User: Here are the sequences. How does this antibody Fv sit on its target?

Target, an XRE family transcriptional regulator from Parafrankia sp. EUN1f, possibly just one domain: MMAVMASTTVRVDGTEIRRRRIWLRYPQREMAAKIGMDQGYLSRLECGRRDRVSVQMLARIEAHLGRLDEPASTPRPSIPVESS

Starting design: VH: QVQLPESGPRLVKPSETLSLTCSVSGESITGSYTSWTWIRQHPGKGLEWIGNILYGVGALYSPSLKTRLTISIDTSKNQFYLRLNSATAADTAVYYCARLKIKITSSGDGIFALEVWGQGTTVTVSS VL: DIVMTQSPLSLPVTPGEPASISCRSSQSLLSSNGNTYLDWYLQKPGQSPQLLIYLVSNRFSGVPDRFSGSGSGTYFTLKISRVEAEDVGVYYCMQTLQIPWTFGQGTKVEIK

Co-folded model of the target and the binder:
């Protein structure tokens, strides 16, 4: 029998999600809708009350906000930002 | 208090790179909700936003300048920079750096205000 | 681009009298979050610009209460209830709703 596979989740820095979303002028309600996340959950992520998302959800977040820093190392972050 | 002196060459030849430095004192350039901005004012004209950078996130550029424009940070010197390639006479202006404060609303959205400005530095692009 | 148009472009004033400056945007500055992203700056002679008012009507710290802002949508007004000699300079409205961020042309306020 296949082992029960737990959803793979990753820890994310919600403060960085908030900073980038605000920087890109992305209204919280609109971003939540576009990535398919409950806005209340996005709000709790951004304020630090939650800190995990599925790997699939991380990919959607990064499609809108650019690549987030990985937990193992924190070099000087650099994320491409669209002009306009 | 926070001070933002601009420095760099006052005369730039056409086709060369316009490079300016803003030295930030009184505050760390790495603040979570404080971004660093370049604004210019052409002789006899109003103000033009060039772009701004938020440490750890990236930069936003005016679309009319973006192909020639780089804004960057050096945290060890607490400075940020403007680099504008392929200068022309149209780039002659007074250049200001400014501190953009980002305030969080109750809806989780940001308000951007240019609360502190440098004294400005005049750059002339001429042969 | 959002075009910001100020009126008048030149405003001679008598000290002690009120003054009013208007700013029109080519599209609404109201965000879906309920905020209206319109700011006012003053550039005194020989100085850098300084923030006066943010989000239409909020006075920045240290700005005298003779300055007030109002408006909505695409039309905004800055009022000075009693002009003082130190209020001379060029006033700019600015929108920060969308990139590129844009300023009005400026209104030069000077003593008659």

Reply: Nothing here is assayed: structures and binding effects are all model predictions. Numbering runs sequentially along each chain; HC and LC mark the antibody's heavy and light chains, and unprefixed residues are the target's.

The heavy loops cover a target helix. HC S35, N52, L54, V57, L60, I102 and F112 surround W23, while HC Y33 lies against R19 and HC D109 forms a salt bridge with R21. LC S32 hydrogen-bonds to E30.

User: What does HC G110->V do?

Reply: It is predicted to be deleterious. The CDR-H3 glycine only grazes I22, and with valine the complex cannot be placed reliably. The loop may need glycine's flexibility or small size.

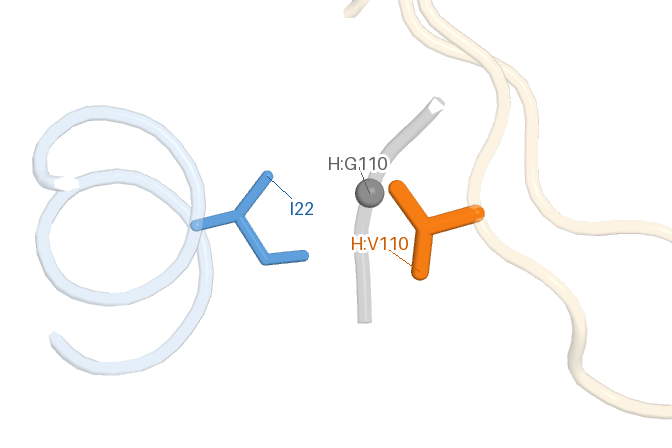
HC G110->V near I22, overlaid on the earlier pose, with the old side chain gray, the new orange and target residues blue. These views use one predicted model apiece and draw its polar contacts as dashes; only those that persist from model to model count as bonds in the text.

User: And HC S32->R + HC L60->Q?

Reply: This mutant is predicted to be beneficial and becomes the incumbent. HC S32 offered R19 a backbone hydrogen bond; in a shifted pose, arginine hydrogen-bonds to T15 and pairs with E16, despite R19's like charge nearby. HC Q60 keeps leucine's contact with W23 and adds a hydrogen bond to its backbone. Either change could be responsible.

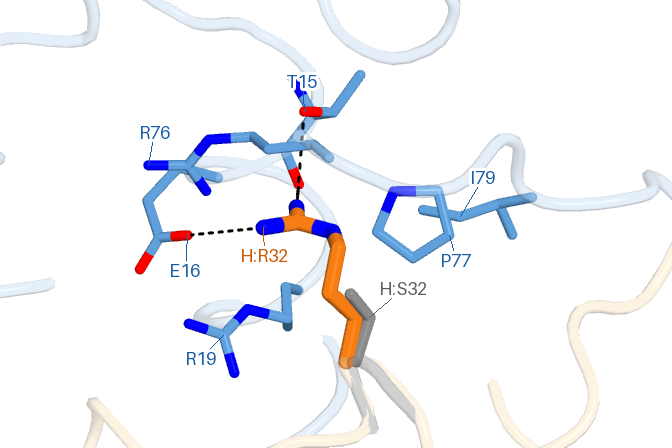
HC S32->R with T15, E16 and R19.

User: How about HC Y55->Q + LC S32->M?

Reply: The pair is predicted to be deleterious. HC Q55 preserves the backbone bond to R19, but methionine trades the serine's hydrogen bond with E30 for contact with P27. HC R32 and Q60 also lose bonds to the target backbone, so lost polar contacts plausibly explain the cost.

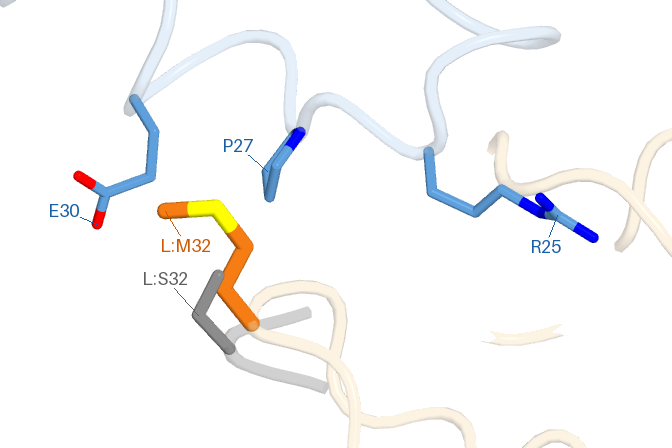
LC S32->M with R25, P27 and E30.

User: What about HC Y33->F + HC A113->P?

Reply: They are predicted to be strongly beneficial, giving a new incumbent. Tyrosine lay against R19; without the hydroxyl, the ring meets T15 and R18 too. The pose shifts, and HC R32 exchanges its T15 hydrogen bonds for a salt bridge with D13. HC 113 has no lasting target contact either way, though proline might stiffen CDR-H3, so the credit cannot be divided.

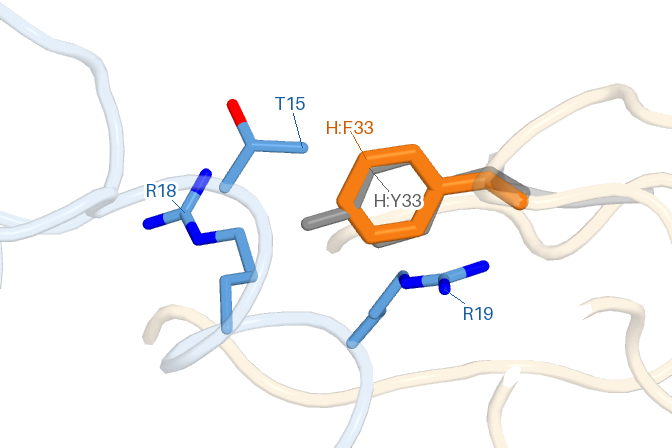
HC Y33->F with T15, R18 and R19.

User: Next, HC F33->L + HC V57->T?

Reply: That is predicted to be strongly deleterious, and no dependable pose emerges. Leucine removes the ring spanning T15, R18 and R19, while threonine puts a hydroxyl where valine met R19, R20 and W23. Either could disrupt nonpolar packing.

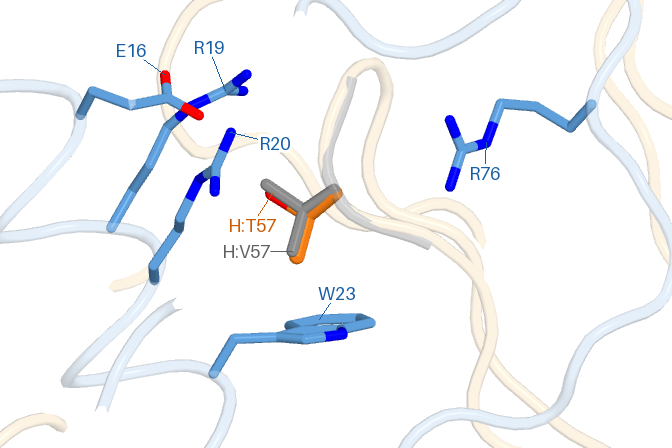
HC V57->T overlaid on the earlier pose, near R19, R20 and W23.

User: And HC V57->A + HC G108->K?

Reply: This too is predicted to be strongly deleterious. As the pose shifts, alanine contacts W23 and gains a backbone hydrogen bond there, but no longer reaches R19 or R20. Lysine keeps glycine's backbone bond to R21 and touches Q28, yet brings positive charge to an arginine-rich surface, a possible penalty.

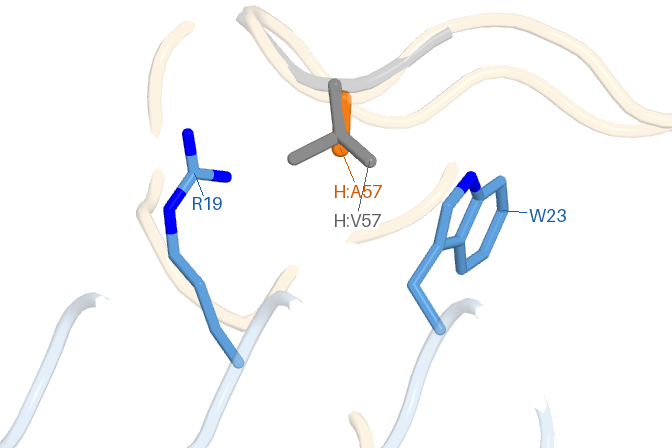
HC V57->A with R19 and W23.

User: What happens with HC V57->D + HC G110->R?

Reply: The mutant is predicted to be strongly deleterious, with its placement uncertain. Aspartate might seem suited to R19 and R20, but it replaces a nonpolar contact with W23. Arginine also displaces the glycine beside I22, which clouds the blame.

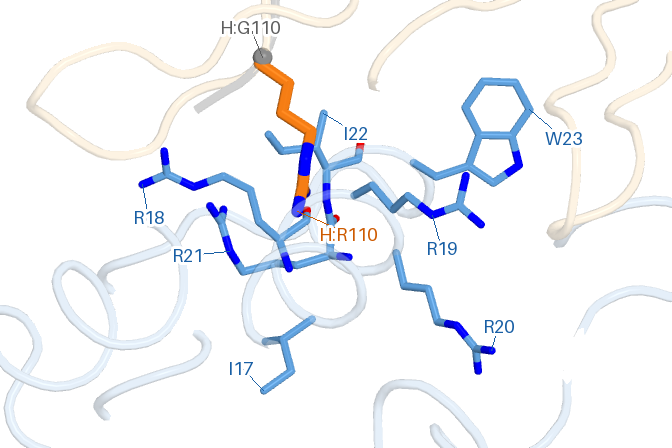
HC G110->R overlaid on the earlier pose, near R21, I22 and W23.

User: HC D109->R + HC G110->V?

Reply: The combination is predicted to be strongly deleterious, again without a trustworthy pose. HC D109 paired with R21 and hydrogen-bonded to the Q28 backbone; reversing its charge probably repels R21, on top of a valine already unfavorable alone.

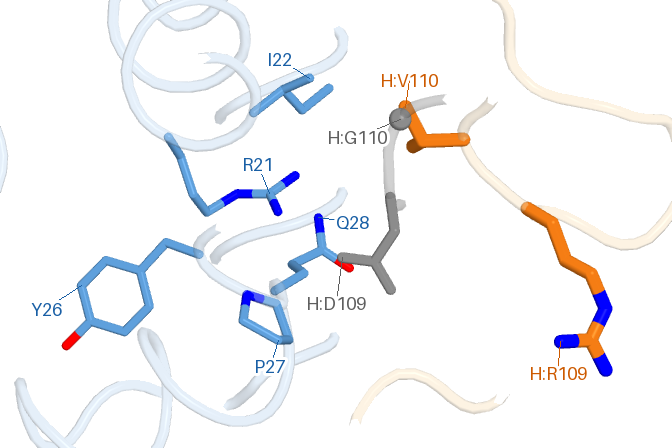
HC D109->R + HC G110->V overlaid on the earlier pose, near R21, I22 and Q28.

User: How does HC G108->P + HC F112->E fare?

Reply: It is predicted to be strongly deleterious. Proline retains the R21 backbone bond and touches Q28. Glutamate keeps phenylalanine's contacts with I22 and R25, adding W23 and a salt bridge to R25. These gains don't explain the result; burying a charge may be costly, and the shifted pose parts HC F33 from R18 and HC V57 from R19.

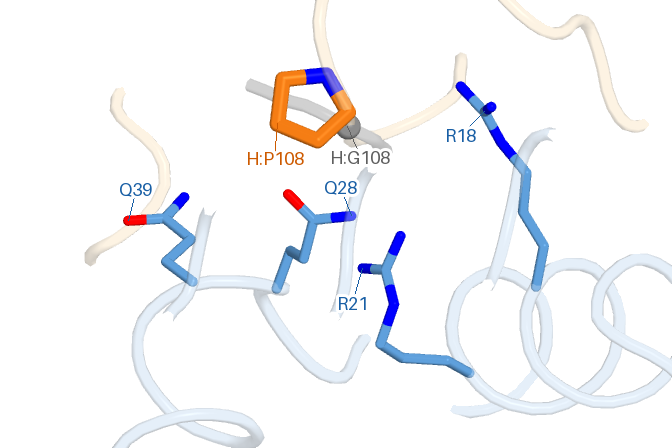
HC G108->P with R18, R21 and Q28.

User: And HC N52->H + HC A59->I?

Reply: Together they are predicted to be strongly deleterious. Asparagine rested against W23 and alanine just brushed it. Enlarging both may crowd the tryptophan, but the mutant's pose is too uncertain to tell.

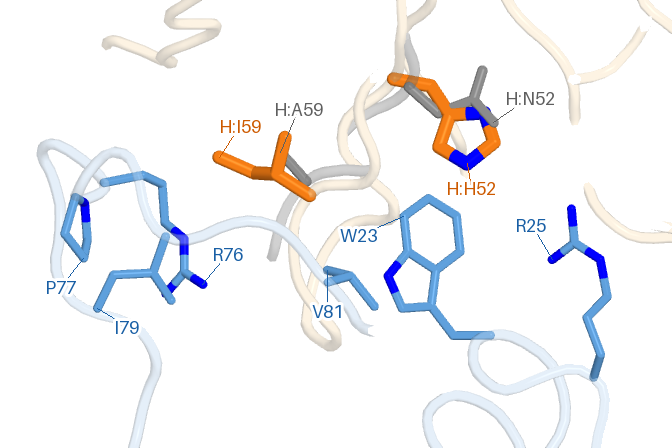
HC N52->H + HC A59->I overlaid on the earlier pose, near W23 and R25.

User: What of HC G110->Y + HC F112->L?

Reply: This mutant is predicted to be deleterious. Tyrosine leans on I22, which glycine hardly reached, and leucine adds W23 to phenylalanine's contacts. However, the pose moves, separating HC F33 from R18, HC N52 from W23 and HC Y55 from R19. Those losses may outweigh the new packing.

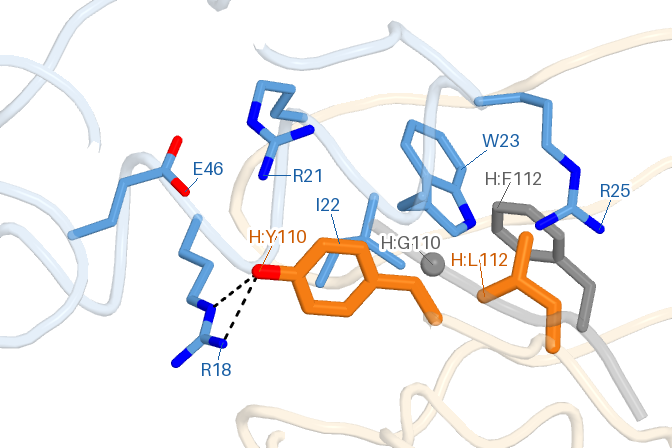
HC G110->Y + HC F112->L with I22, W23 and R25.

User: HC S35->I?

Reply: The change is predicted to be beneficial and is carried into the incumbent. Both side chains contact W23, but isoleucine offers the indole more nonpolar surface, the likely reason. HC R32 also settles against R19.

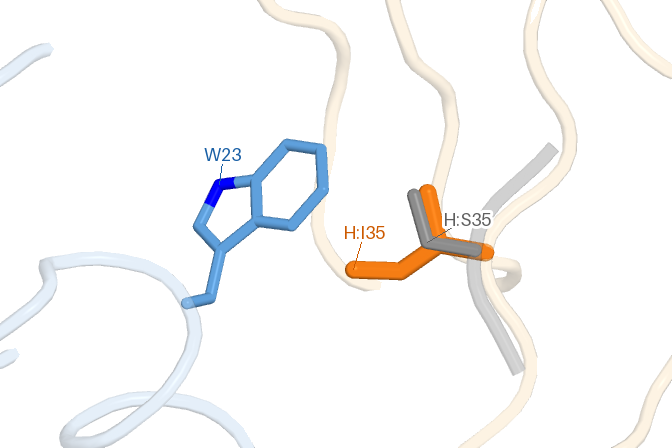
HC S35->I with W23.

User: What does LC I99->D do?

Reply: It is predicted to be neutral, so the incumbent stays. Isoleucine only skimmed V81, whereas aspartate forms a salt bridge with R25. The cost of shedding water may cancel that attraction.

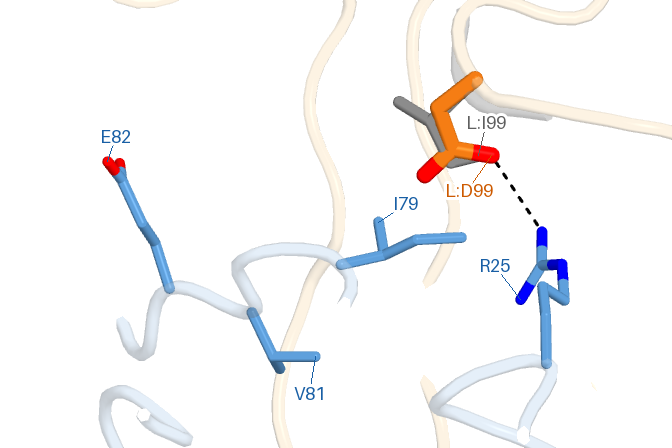
LC I99->D with R25 and V81.

User: And HC R32->T + HC N52->K?

Reply: The pair is predicted to be neutral and is not kept. Threonine retains T15 contact and the R19 backbone bond, losing the D13 and E16 salt bridges but also the like charge beside R19, which may balance out. Lysine meets W23 as asparagine did, while HC Q60 loses its hydrogen bond.

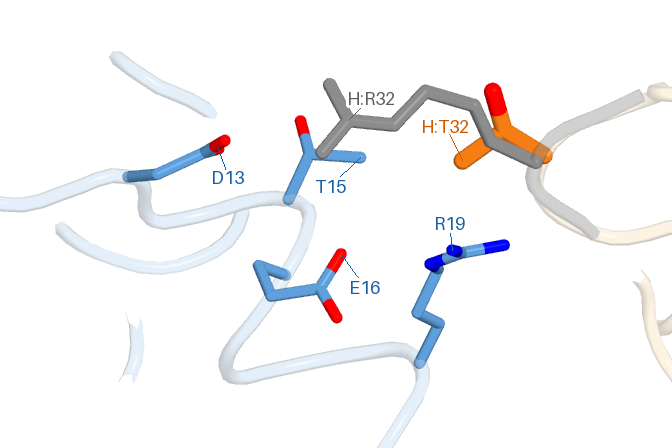
HC R32->T with D13, T15, E16 and R19.

User: How about HC G56->V + HC Q60->M?

Reply: These are predicted to be strongly deleterious, leaving the binding mode unresolved. The glycine lay lightly against E16, R19, R20, P71 and A72, where valine may not fit. Methionine cannot replace glutamine's hydrogen bond to the W23 backbone.

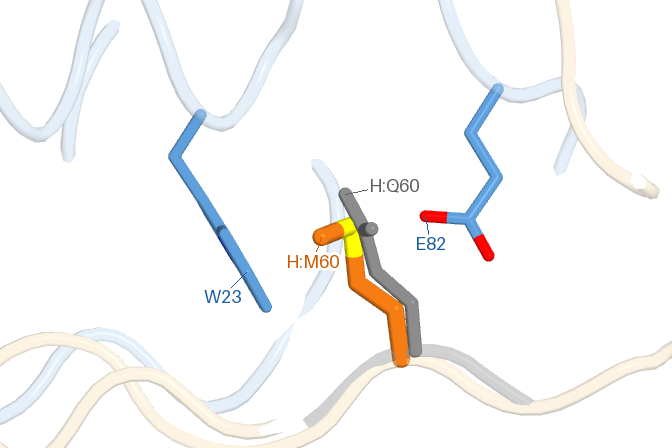
HC Q60->M overlaid on the earlier pose, near W23 and E82.

User: And HC G110->A + LC T96->I?

Reply: The mutant is predicted to be strongly deleterious. Alanine presses on I22 more than glycine did, and isoleucine preserves threonine's backbone bond to R25. But HC D109 loses both R21 and Q28, and LC N33 leaves P27. Even a methyl at HC 110 may disturb the loop, though the light-chain change could contribute.

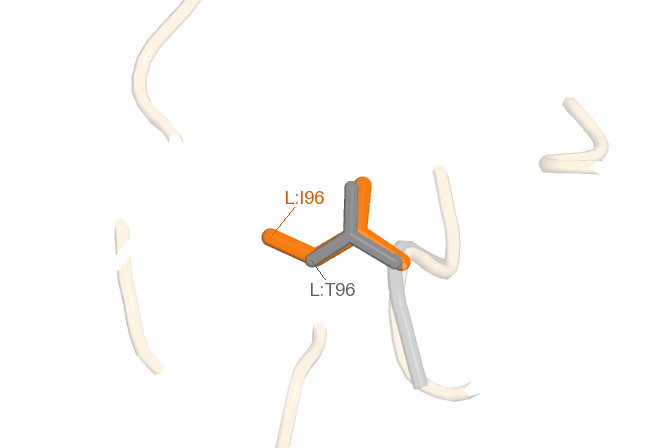
LC T96->I, with no target residue close enough to draw.

User: Which design comes out best, and what does this target want?

Reply: The best carries HC S32->R + HC Y33->F + HC S35->I + HC L60->Q + HC A113->P. It is predicted to be far better than the start, with a confidently modelled interface.

Final design: VH: QVQLPESGPRLVKPSETLSLTCSVSGESITGRFTIWTWIRQHPGKGLEWIGNILYGVGAQYSPSLKTRLTISIDTSKNQFYLRLNSATAADTAVYYCARLKIKITSSGDGIFPLEVWGQGTTVTVSS VL: DIVMTQSPLSLPVTPGEPASISCRSSQSLLSSNGNTYLDWYLQKPGQSPQLLIYLVSNRFSGVPDRFSGSGSGTYFTLKISRVEAEDVGVYYCMQTLQIPWTFGQGTKVEIK

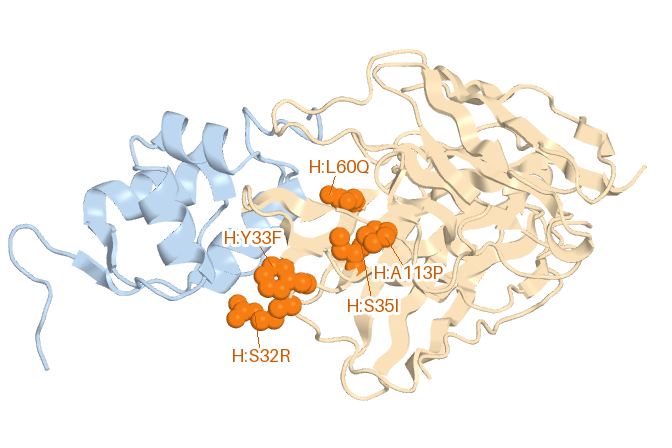
The final complex, target pale blue and binder pale orange, with changed side chains as orange spheres.

The predictions favor a largely nonpolar cradle for W23, with isoleucine at HC 35, leucine at HC 54 and valine at HC 57, edged by glutamine at HC 60. They favor phenylalanine at HC 33 across T15, R18 and R19, and at HC 112 against I22 and R25. Aspartate at HC 109 complements R21, and serine at LC 32 suits E30. HC 32 and 52 appear more tolerant, and extra salt bridges guarantee nothing.

Above all, the predictions argue against replacing HC G110. Replacing HC V57, G108 or G56 also looks risky, although those changes appear only in pairs.